Antibody Fv mutations against a Conexibacter XRE-family transcriptional regulator

The target is an XRE-family transcriptional regulator from Conexibacter, possibly a single domain of it: MGTRTLDRRRLDSPHRNPLLERFGLAARRLREERGLTRDAVGVASGLSPVYIGNIERGEVNPTLLTQTRLATGLGIPLDALVAAAFGDDERDR

The starting Fv, numbered sequentially along each chain: VH: QVQLVESGGGSVQPGRSLRLSCEASGFTFGYQYDHWVRQPPGKGLEWVSSIISYNGKTAYADSVKGRFTISRDNARNSLYLQMNSLRLEDTAFYYCAKEILDVRKPGGHKYYWGQGTLVTVSS VL: QSVLTQPPSASGTPGQRVTISCSGSSSNIGSFAVYWYQQLPGTAPKLLIYRNDKRSSGVPDRFSGSRSGTSASLAISGLRSEDEADYYCAAQDLSIIYSIVFGTGTKVTVL

Backbone model:
Amino acid sequence: MGTRTLDRRRLDSPHRNPLLERFGLAARRLREERGLTRDAVGVASGLSPVYIGNIERGEVNPTLLTQTRLATGLGIPLDALVAAAFGDDERDR
Amino acid sequence: QVQLVESGGGSVQPGRSLRLSCEASGFTFGYQYDHWVRQPPGKGLEWVSSIISYNGKTAYADSVKGRFTISRDNARNSLYLQMNSLRLEDTAFYYCAKEILDVRKPGGHKYYWGQGTLVTVSS
Amino acid sequence: QSVLTQPPSASGTPGQRVTISCSGSSSNIGSFAVYWYQQLPGTAPKLLIYRNDKRSSGVPDRFSGSRSGTSASLAISGLRSEDEADYYCAAQDLSIIYSIVFGTGTKVTVL
């Protein structure tokens, strides 16, 4: 785990924020595992496919309402999306 | 492994009703997206209906809307299809299919089909 | 209500490569991943390919899938007599949320 000064600047930047990257990767994984394109999620969520891509790459900080729309577009409740991103390791299960 | 077993098929006259059941054996963890799919003998596959486990939302093919009702018993993890006002064209093998999404791990989206149950509608 | 279009039949001799096309629209194949099912005579359909190009457990690597635009293709290389079956493509469709649209089916005959 890189904890140098550059790494701390990464944590303060949306472009390199590890929380946004974890959330985005989980959203992308769930979308792809369900066989959904970004266009399909966009229709169901009311979010643009470009914006969904930005979320998936960790390039934007989605609001709670945006996260809820994204979960609806993925066909899952918001708590499931959060759990996929930040959920348990072996200690919790 | 999850195994799906359909039951409740049989022969009935037009206008009558049947209720199909689909029971899952094995451990099922996750969000379920369940489907009924039918296949008239000698013909292709046709989607009938779907239901989402966590919110109960349903969808139906136009050919069955208003006559068929899909439902789940979440406590028993059972899937049902109530088929009312049956018609000759409803004669088919009926399959249940389950998509199960375990959000906790990569590769947690699995697909299962049953072996089917025959519904025959004839005079 | 939508249907994905497949050729009604395809044939080859043992060892040949056979391809099966699946044509849809922007509302189905253009927006959703494609799945392929194999149905051996007298049996239930079996998932062969999921998410365009991924083989289900136990499916030999001579089966491959692809998707481009609003079309998809299943290829069977090294054709064997046990591959004689009906093949169906499938995808979701935006016109009815949570629906599945199946292809018209292709009967593969091994000569």

Every structure and binding outcome described here is a computational prediction, not a measurement.

The starting Fv is the running best, and the first candidate makes the mutation heavy-chain Gly107→Ser in CDR-H3, where the glycine backbone hydrogen-bonds to target Glu33. Gly107→Ser vs. the running best in predicted binding: about a tie. Serine only grazes Glu33 and the hydrogen bond disappears, which suggests that this bond contributes little. Glycine stays.

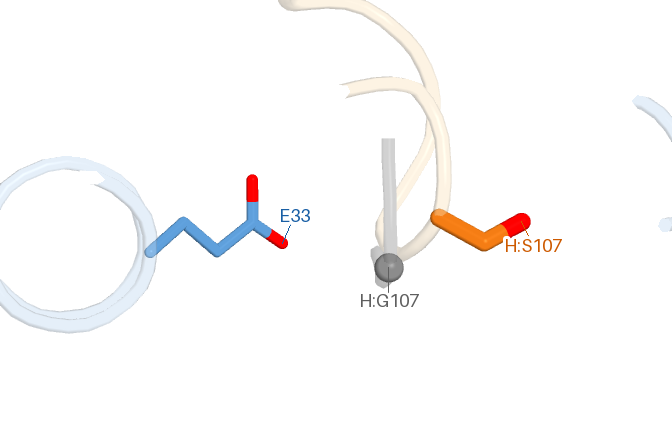
Heavy-chain Gly107→Ser beside target Glu33, with the old side chain in gray, the new one in orange and target residues in blue. Here and below, any dashes link polar atoms that lie close in one sampled model; the text goes by what most predictions agree on, which may be fewer bonds.

Heavy-chain Tyr33→Ser changes a CDR-H1 residue that rests against target Arg34 and Gly75 and hydrogen-bonds to the Gly75 backbone. The variant is predicted to engage the target less strongly than the running best does, and it cannot be placed reliably. Serine keeps a hydroxyl but probably lacks the reach and flat surface to span both target residues. Tyrosine stays.

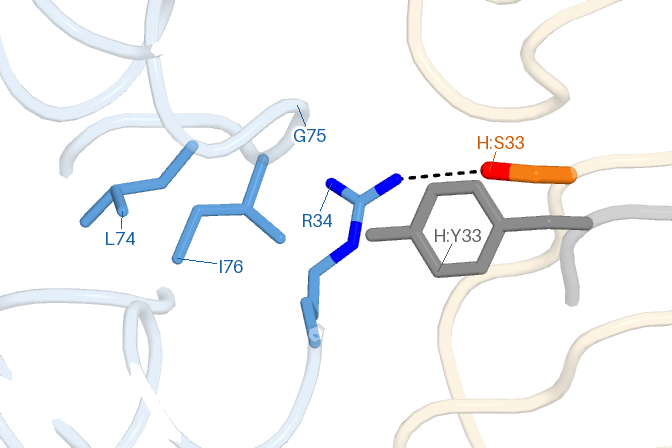
Heavy-chain Tyr33→Ser with target Arg34, Leu74, Gly75 and Ile76.

Heavy-chain Tyr54→Phe falls in CDR-H2, where tyrosine covers the target's Gly75–Ile76–Pro77 loop and hydrogen-bonds to the Ile76 backbone. Predicted affinity after the mutation: improved. Phenylalanine covers the same stretch without the hydrogen bond. On this largely nonpolar surface, the hydroxyl may cost more to strip of water than its bond repays. This candidate becomes the running best.

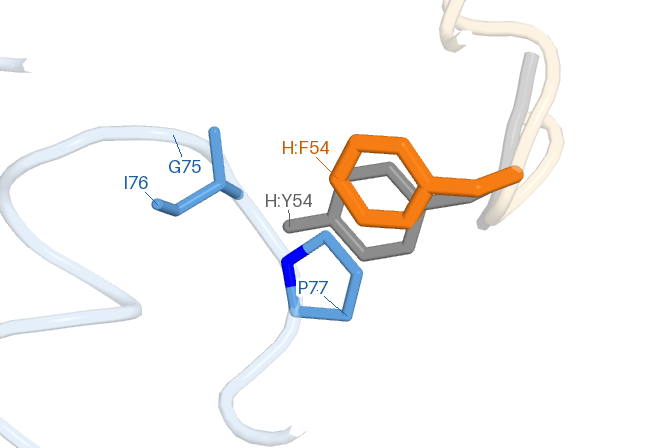
Heavy-chain Tyr54→Phe with target Gly75, Ile76 and Pro77.

Light-chain Tyr98→Trp enlarges a CDR-L3 residue that has no consistent contact with the target. Against the running best, predicted binding is roughly level. The larger ring reaches target Gly75, but that contact apparently adds little, and the mutation is set aside.

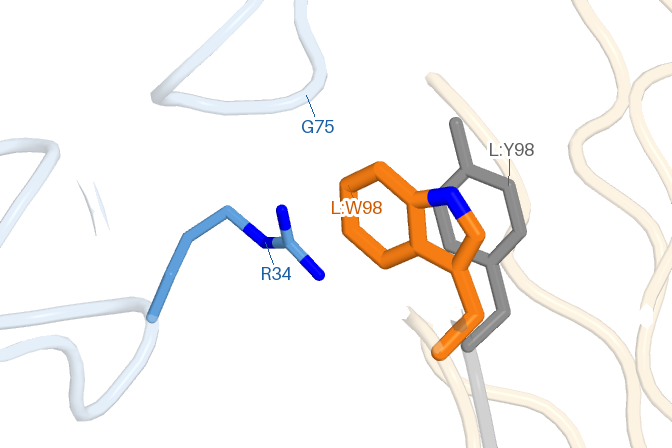
Light-chain Tyr98→Trp with target Arg34 and Gly75.

Light-chain Ser31→Ala removes a hydroxyl in CDR-L1, at a residue whose backbone hydrogen-bonds to target Thr37. The variant is predicted to engage the target about as strongly as the running best does. Alanine preserves the bonding to Thr37, as expected for an interaction made through the main chain. With nothing gained, serine stays.

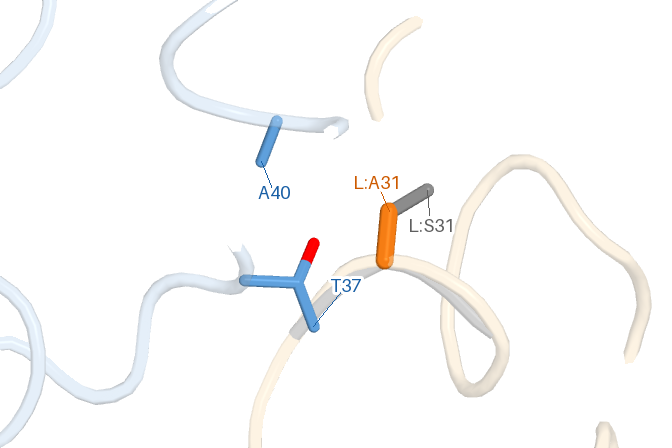
Light-chain Ser31→Ala with target Thr37 and Ala40.

Light-chain Ser31→Val puts a branched side chain at the same backbone link to target Thr37. Predicted affinity: sharply reduced, with no dependable binding geometry. Since alanine is tolerated, the missing hydroxyl is an unlikely cause. Branching right next to the backbone may crowd the contact or bend the loop away from it. The mutation is dropped.

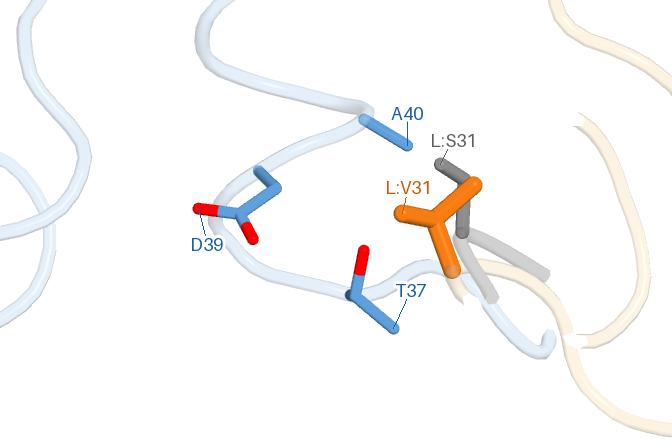
Light-chain Ser31→Val with target Thr37, Asp39 and Ala40.

Light-chain Ala33→Gly trims a CDR-L1 residue that sits against target Gly35 and pairs with it backbone to backbone. Ala33→Gly vs. the running best in predicted binding: a large advantage to the running best. The variant's position on the target is uncertain. Glycine could form the same hydrogen bond, so the likelier costs are the lost methyl contact and a floppier loop. Alanine stays.

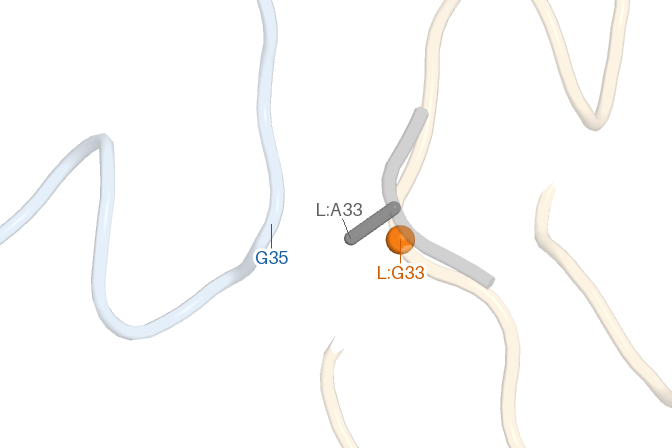
Light-chain Ala33→Gly with target Gly35.

Heavy-chain Phe54→Tyr + heavy-chain His109→Tyr + light-chain Ile100→Val come together. Phe54 covers target Gly75 to Pro77, His109 in CDR-H3 lies against target Glu33 and Arg34 and bonds to the Glu33 backbone, and Ile100 in CDR-L3 makes no regular contact. This variant is predicted to engage the target less strongly than the running best does.

Tyr54 loses Gly75, Tyr109 exchanges its Glu33 contacts for a hydrogen bond to Arg34, and Val100 remains out of contact. Elsewhere, light-chain Arg51 gains a bond to the target's Glu33 backbone, but heavy-chain Tyr33 and Val103 lose contact with target Arg34 and Leu30, respectively. Restoring tyrosine at position 54 plausibly contributes, though the effects cannot be separated. None is kept.

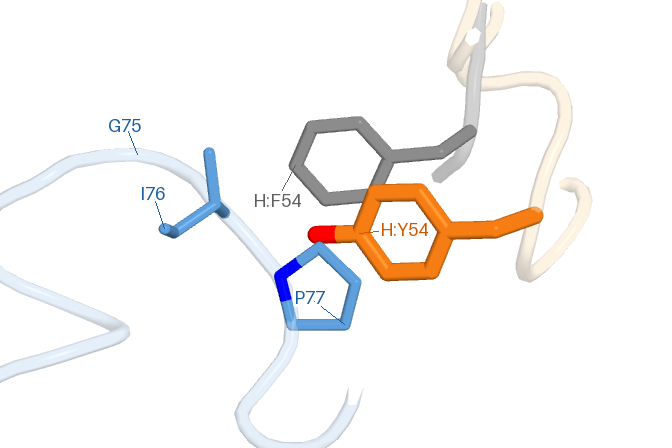
Heavy-chain Phe54→Tyr with target Gly75, Ile76 and Pro77.

Heavy-chain Val103→Leu lengthens a CDR-H3 residue that nestles against target Leu30 and Ala80 while its backbone bonds to target Arg29. Predicted affinity: greatly reduced, and no reliable complex emerges. Both side chains are hydrophobic, so shape is the probable issue, with the space between these target helices suiting compact valine better. Valine stays.

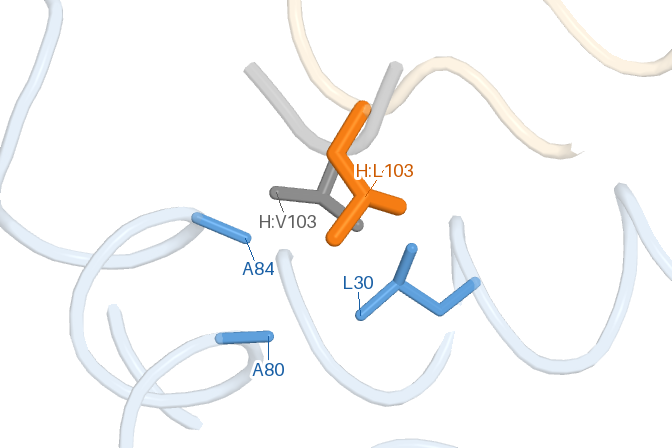
Heavy-chain Val103→Leu with target Leu30, Ala80 and Ala84.

Another candidate combines heavy-chain Gly108→Lys + light-chain Ser31→Gln + light-chain Ala33→Ser. Gly108 in CDR-H3 just brushes target Glu33, while Ser31 and Ala33 make the backbone links to target Thr37 and Gly35. In predicted binding, the advantage goes to the running best.

Those links survive, and Gln31 adds hydrogen bonds to target Thr37 and Asp39. However, Lys108 finds no stable partner, and heavy-chain Val103 and Lys105 lose their backbone bonds to target Arg29. A shift in CDR-H3 may outweigh the new polar contacts, but no single mutation can be blamed. The set is dropped.

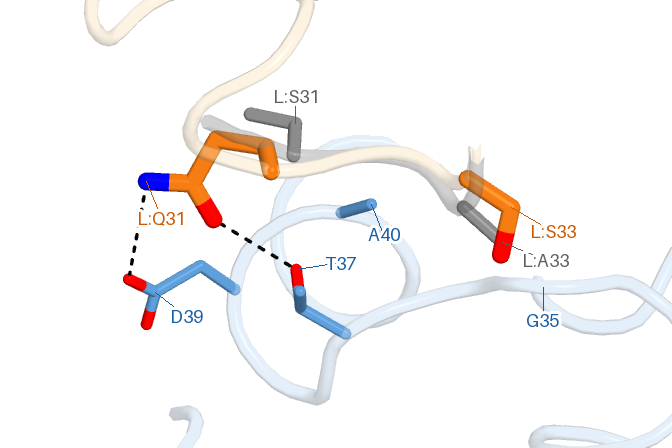
Light-chain Ser31→Gln + Ala33→Ser with target Gly35, Thr37, Asp39 and Ala40.

Heavy-chain Phe54→Pro replaces the ring that covers target Gly75, Ile76 and Pro77. The variant is predicted to engage the target far less strongly than the running best does, and its placement is unresolved. Proline is nonpolar, but it probably cannot cover the loop and may distort CDR-H2. Phenylalanine stays.

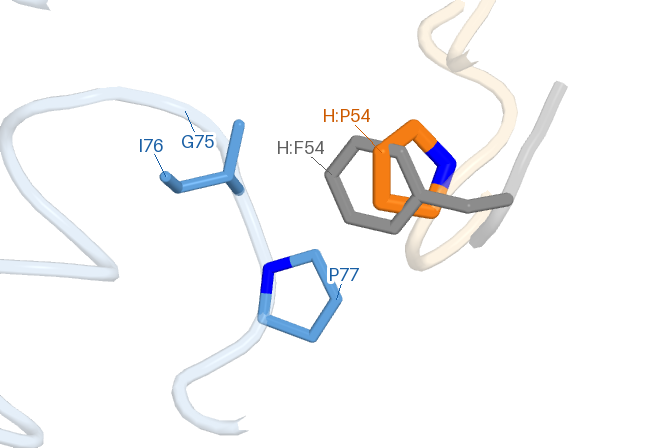
Heavy-chain Phe54→Pro with target Gly75, Ile76 and Pro77.

Heavy-chain Asp102→Gly removes a CDR-H3 side chain that has no persistent target contact. Predicted affinity: reduced. Glycine skims target Glu33, and other contacts actually appear, including a salt bridge from heavy-chain Glu99 to target Arg34. The contacts do not explain the loss, though added loop flexibility might. Aspartate stays.

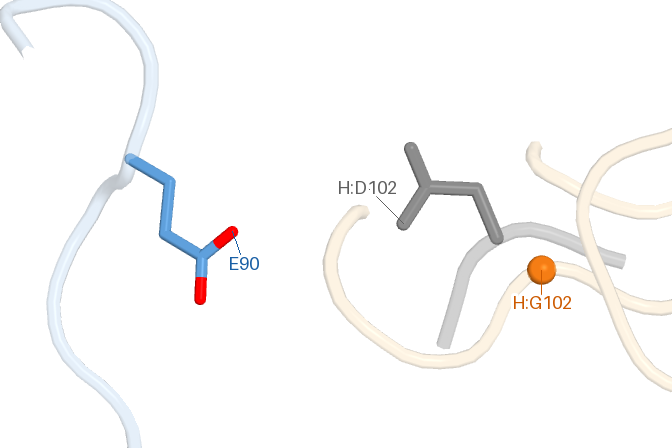
Heavy-chain Asp102→Gly with target Glu90.

Heavy-chain Tyr111→His + light-chain Phe32→Pro + light-chain Leu94→Lys alter three loops. Tyr111 in CDR-H3 lightly touches target Glu33, Phe32 in CDR-L1 rests on target Leu36 and Ala40, and Leu94 in CDR-L3 meets target Ala40 and Val43. The combination vs. the running best in predicted binding: essentially a tie.

His111 sits clear of the target, Pro32 meets target Thr37, and Lys94 forms a salt bridge with target Asp39. The CDR-L1 backbone bonds to the target vanish, while heavy-chain Tyr33 gains one to the backbone of target Leu74. Gains and losses seem to cancel in a rearranged interface, and the running best stands.

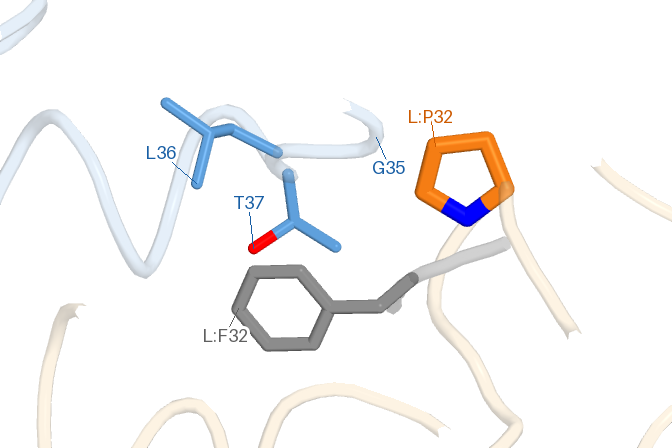
Light-chain Phe32→Pro with target Gly35, Leu36 and Thr37, the old binder overlaid on the new pose.

Heavy-chain Tyr33→Asn replaces the ring that lies along target Arg34 and bonds to the target's Gly75 backbone. The variant is predicted to engage the target less strongly than the running best does, without a trustworthy pose. As with serine, hydrogen-bonding ability alone appears insufficient without tyrosine's length and aromatic face. The mutation is dropped.

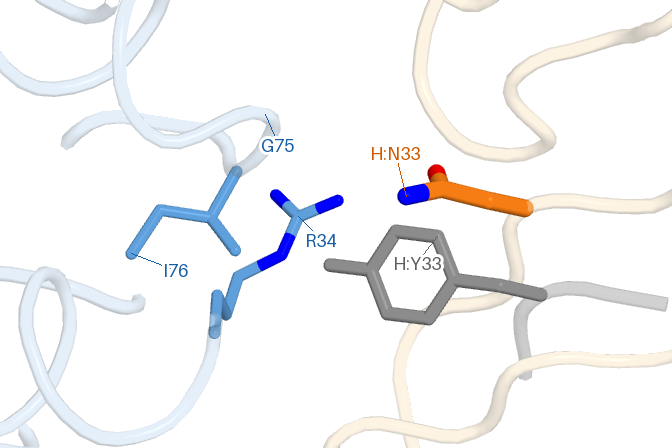
Heavy-chain Tyr33→Asn with target Arg34, Gly75 and Ile76.

Heavy-chain Phe54→Tyr + heavy-chain His109→Asn + light-chain Gln92→Arg form the next candidate. Phe54 covers target Gly75 to Pro77, His109 contacts target Glu33 and Arg34, and Gln92 in CDR-L3 grazes target Arg34 and Leu36. Predicted affinity: much reduced, with no credible arrangement of the complex. Arg92 could repel Arg34, asparagine offers less surface than histidine, and Tyr54 reverses an earlier gain. Their shares are unknown, and none is kept.

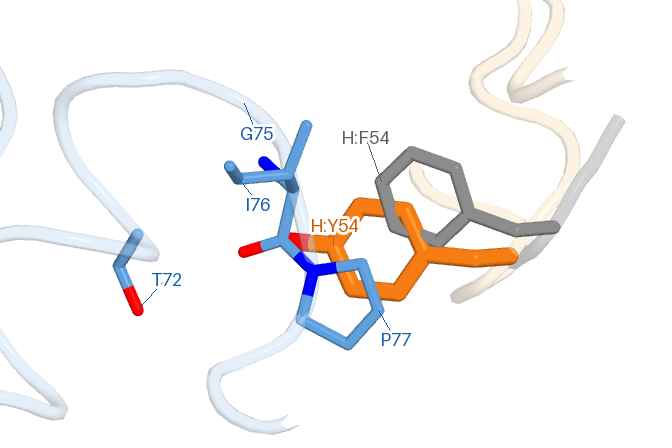
Heavy-chain Phe54→Tyr with target Thr72, Gly75, Ile76 and Pro77.

Heavy-chain His109→Ile changes the residue that lies against target Glu33 and Arg34 and hydrogen-bonds to the Glu33 backbone. His109→Ile vs. the running best in predicted binding: advantage to the variant.

Isoleucine gives up the hydrogen bond but stays against both residues, whose charged tips sit on hydrocarbon stems that plausibly suit a nonpolar neighbor. Heavy-chain Tyr31 also reaches target Ile76, heavy-chain Leu101 reaches target Leu30, and light-chain Arg51 bonds to the target's Glu33 backbone. This candidate becomes the running best.

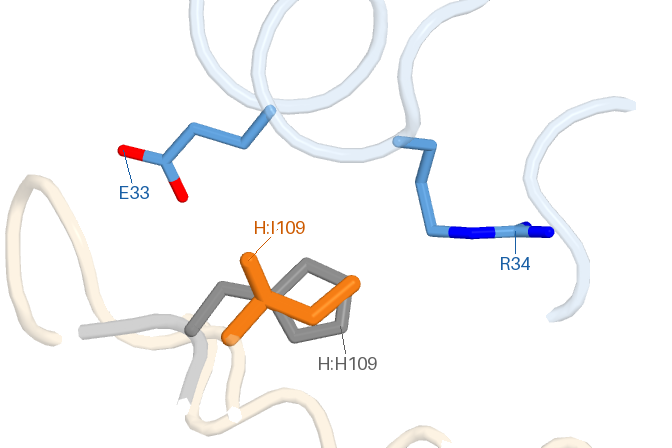
Heavy-chain His109→Ile with target Glu33 and Arg34.

Heavy-chain Phe54→Lys puts a charge where the ring covers target Gly75, Ile76 and Pro77. The variant is predicted to engage the target far less strongly than the running best does. Lysine retains only Pro77, and light-chain Arg51 loses its bond to target Glu33. A flexible, charged chain seems a poor cover for this nonpolar loop, so phenylalanine stays.

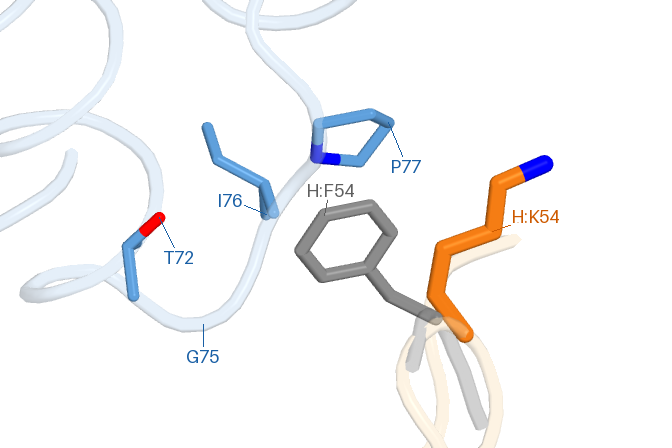
Heavy-chain Phe54→Lys with target Thr72, Gly75, Ile76 and Pro77.

Heavy-chain Ile52→Thr + light-chain Gln92→Gly + light-chain Tyr98→Trp change residues with little hold on the target. Ile52 in CDR-H2 brushes target Gly75, Gln92 brushes target Arg34 and Leu36, and Tyr98 makes no lasting contact. Predicted affinity: improved.

Thr52 still only brushes Gly75, Gly92 is out of contact, and light-chain Arg51 loses its bond to target Glu33. Trp98 now settles against target Leu36, Ala44 and Gly73. Tryptophan alone gave a tie in an earlier background, so the smaller residues may make room for it, although no candidate isolates that effect. All three mutations are carried forward.

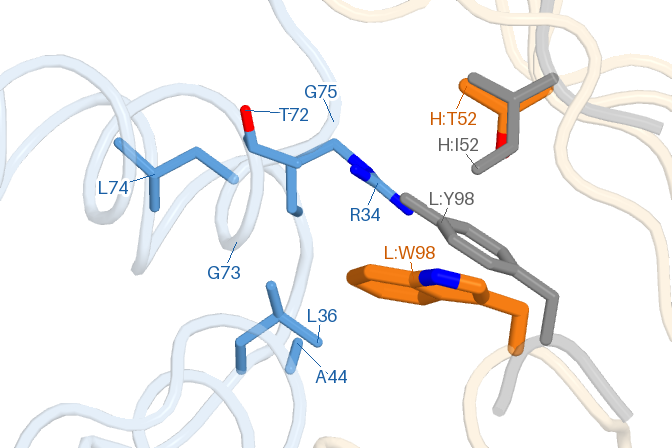
Light-chain Tyr98→Trp + heavy-chain Ile52→Thr with nearby target residues, including Leu36, Ala44, Gly73 and Gly75.

That candidate is the best overall, carrying heavy-chain Ile52→Thr + Tyr54→Phe + His109→Ile and light-chain Gln92→Gly + Tyr98→Trp. Its interface is modelled with confidence, and its predicted binding is far better than that of the starting Fv.

Its sequence: VH: QVQLVESGGGSVQPGRSLRLSCEASGFTFGYQYDHWVRQPPGKGLEWVSSITSFNGKTAYADSVKGRFTISRDNARNSLYLQMNSLRLEDTAFYYCAKEILDVRKPGGIKYYWGQGTLVTVSS VL: QSVLTQPPSASGTPGQRVTISCSGSSSNIGSFAVYWYQQLPGTAPKLLIYRNDKRSSGVPDRFSGSRSGTSASLAISGLRSEDEADYYCAAGDLSIIWSIVFGTGTKVTVL

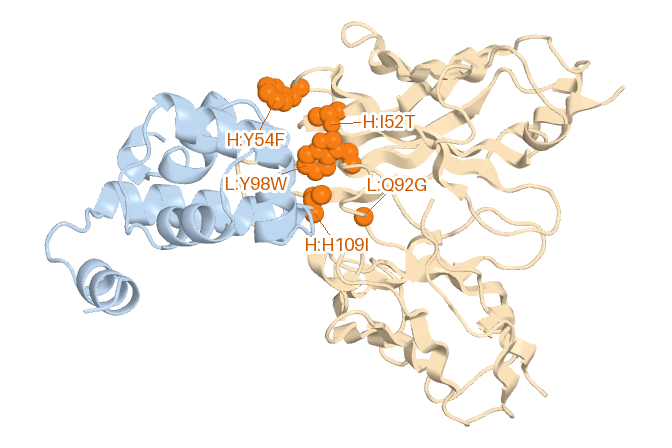
The whole final complex, with the target in pale blue, the binder in pale orange and side chains that differ from the start as orange spheres.

For this target, the predictions favor closely fitted nonpolar side chains around a framework of backbone hydrogen bonds. On the heavy chain, they favor phenylalanine at 54 over the target's Gly75–Pro77 loop, tyrosine at 33 bridging target Arg34 and Gly75, compact valine at 103 against target Leu30 and Ala80, and isoleucine at 109 along target Glu33 and Arg34. In the final model, heavy-chain Glu99 also pairs with Arg34, and the CDR-H3 backbone bonds to target Arg29.

On the light chain, they favor serine or alanine at 31 and alanine at 33, next to target Thr37 and Gly35. Tryptophan at 98 is favored in the company of light-chain Gly92 and heavy-chain Thr52, where it reaches target Leu36 and Ala44.

The predictions disfavor short polar residues at heavy-chain 33, proline or lysine at heavy-chain 54, leucine at heavy-chain 103, valine at light-chain 31, and glycine at light-chain 33 or heavy-chain 102. Extra hydrogen bonds and salt bridges do not reliably help, and both single mutations that improve predicted binding give up a hydrogen bond in favor of a more hydrophobic side chain.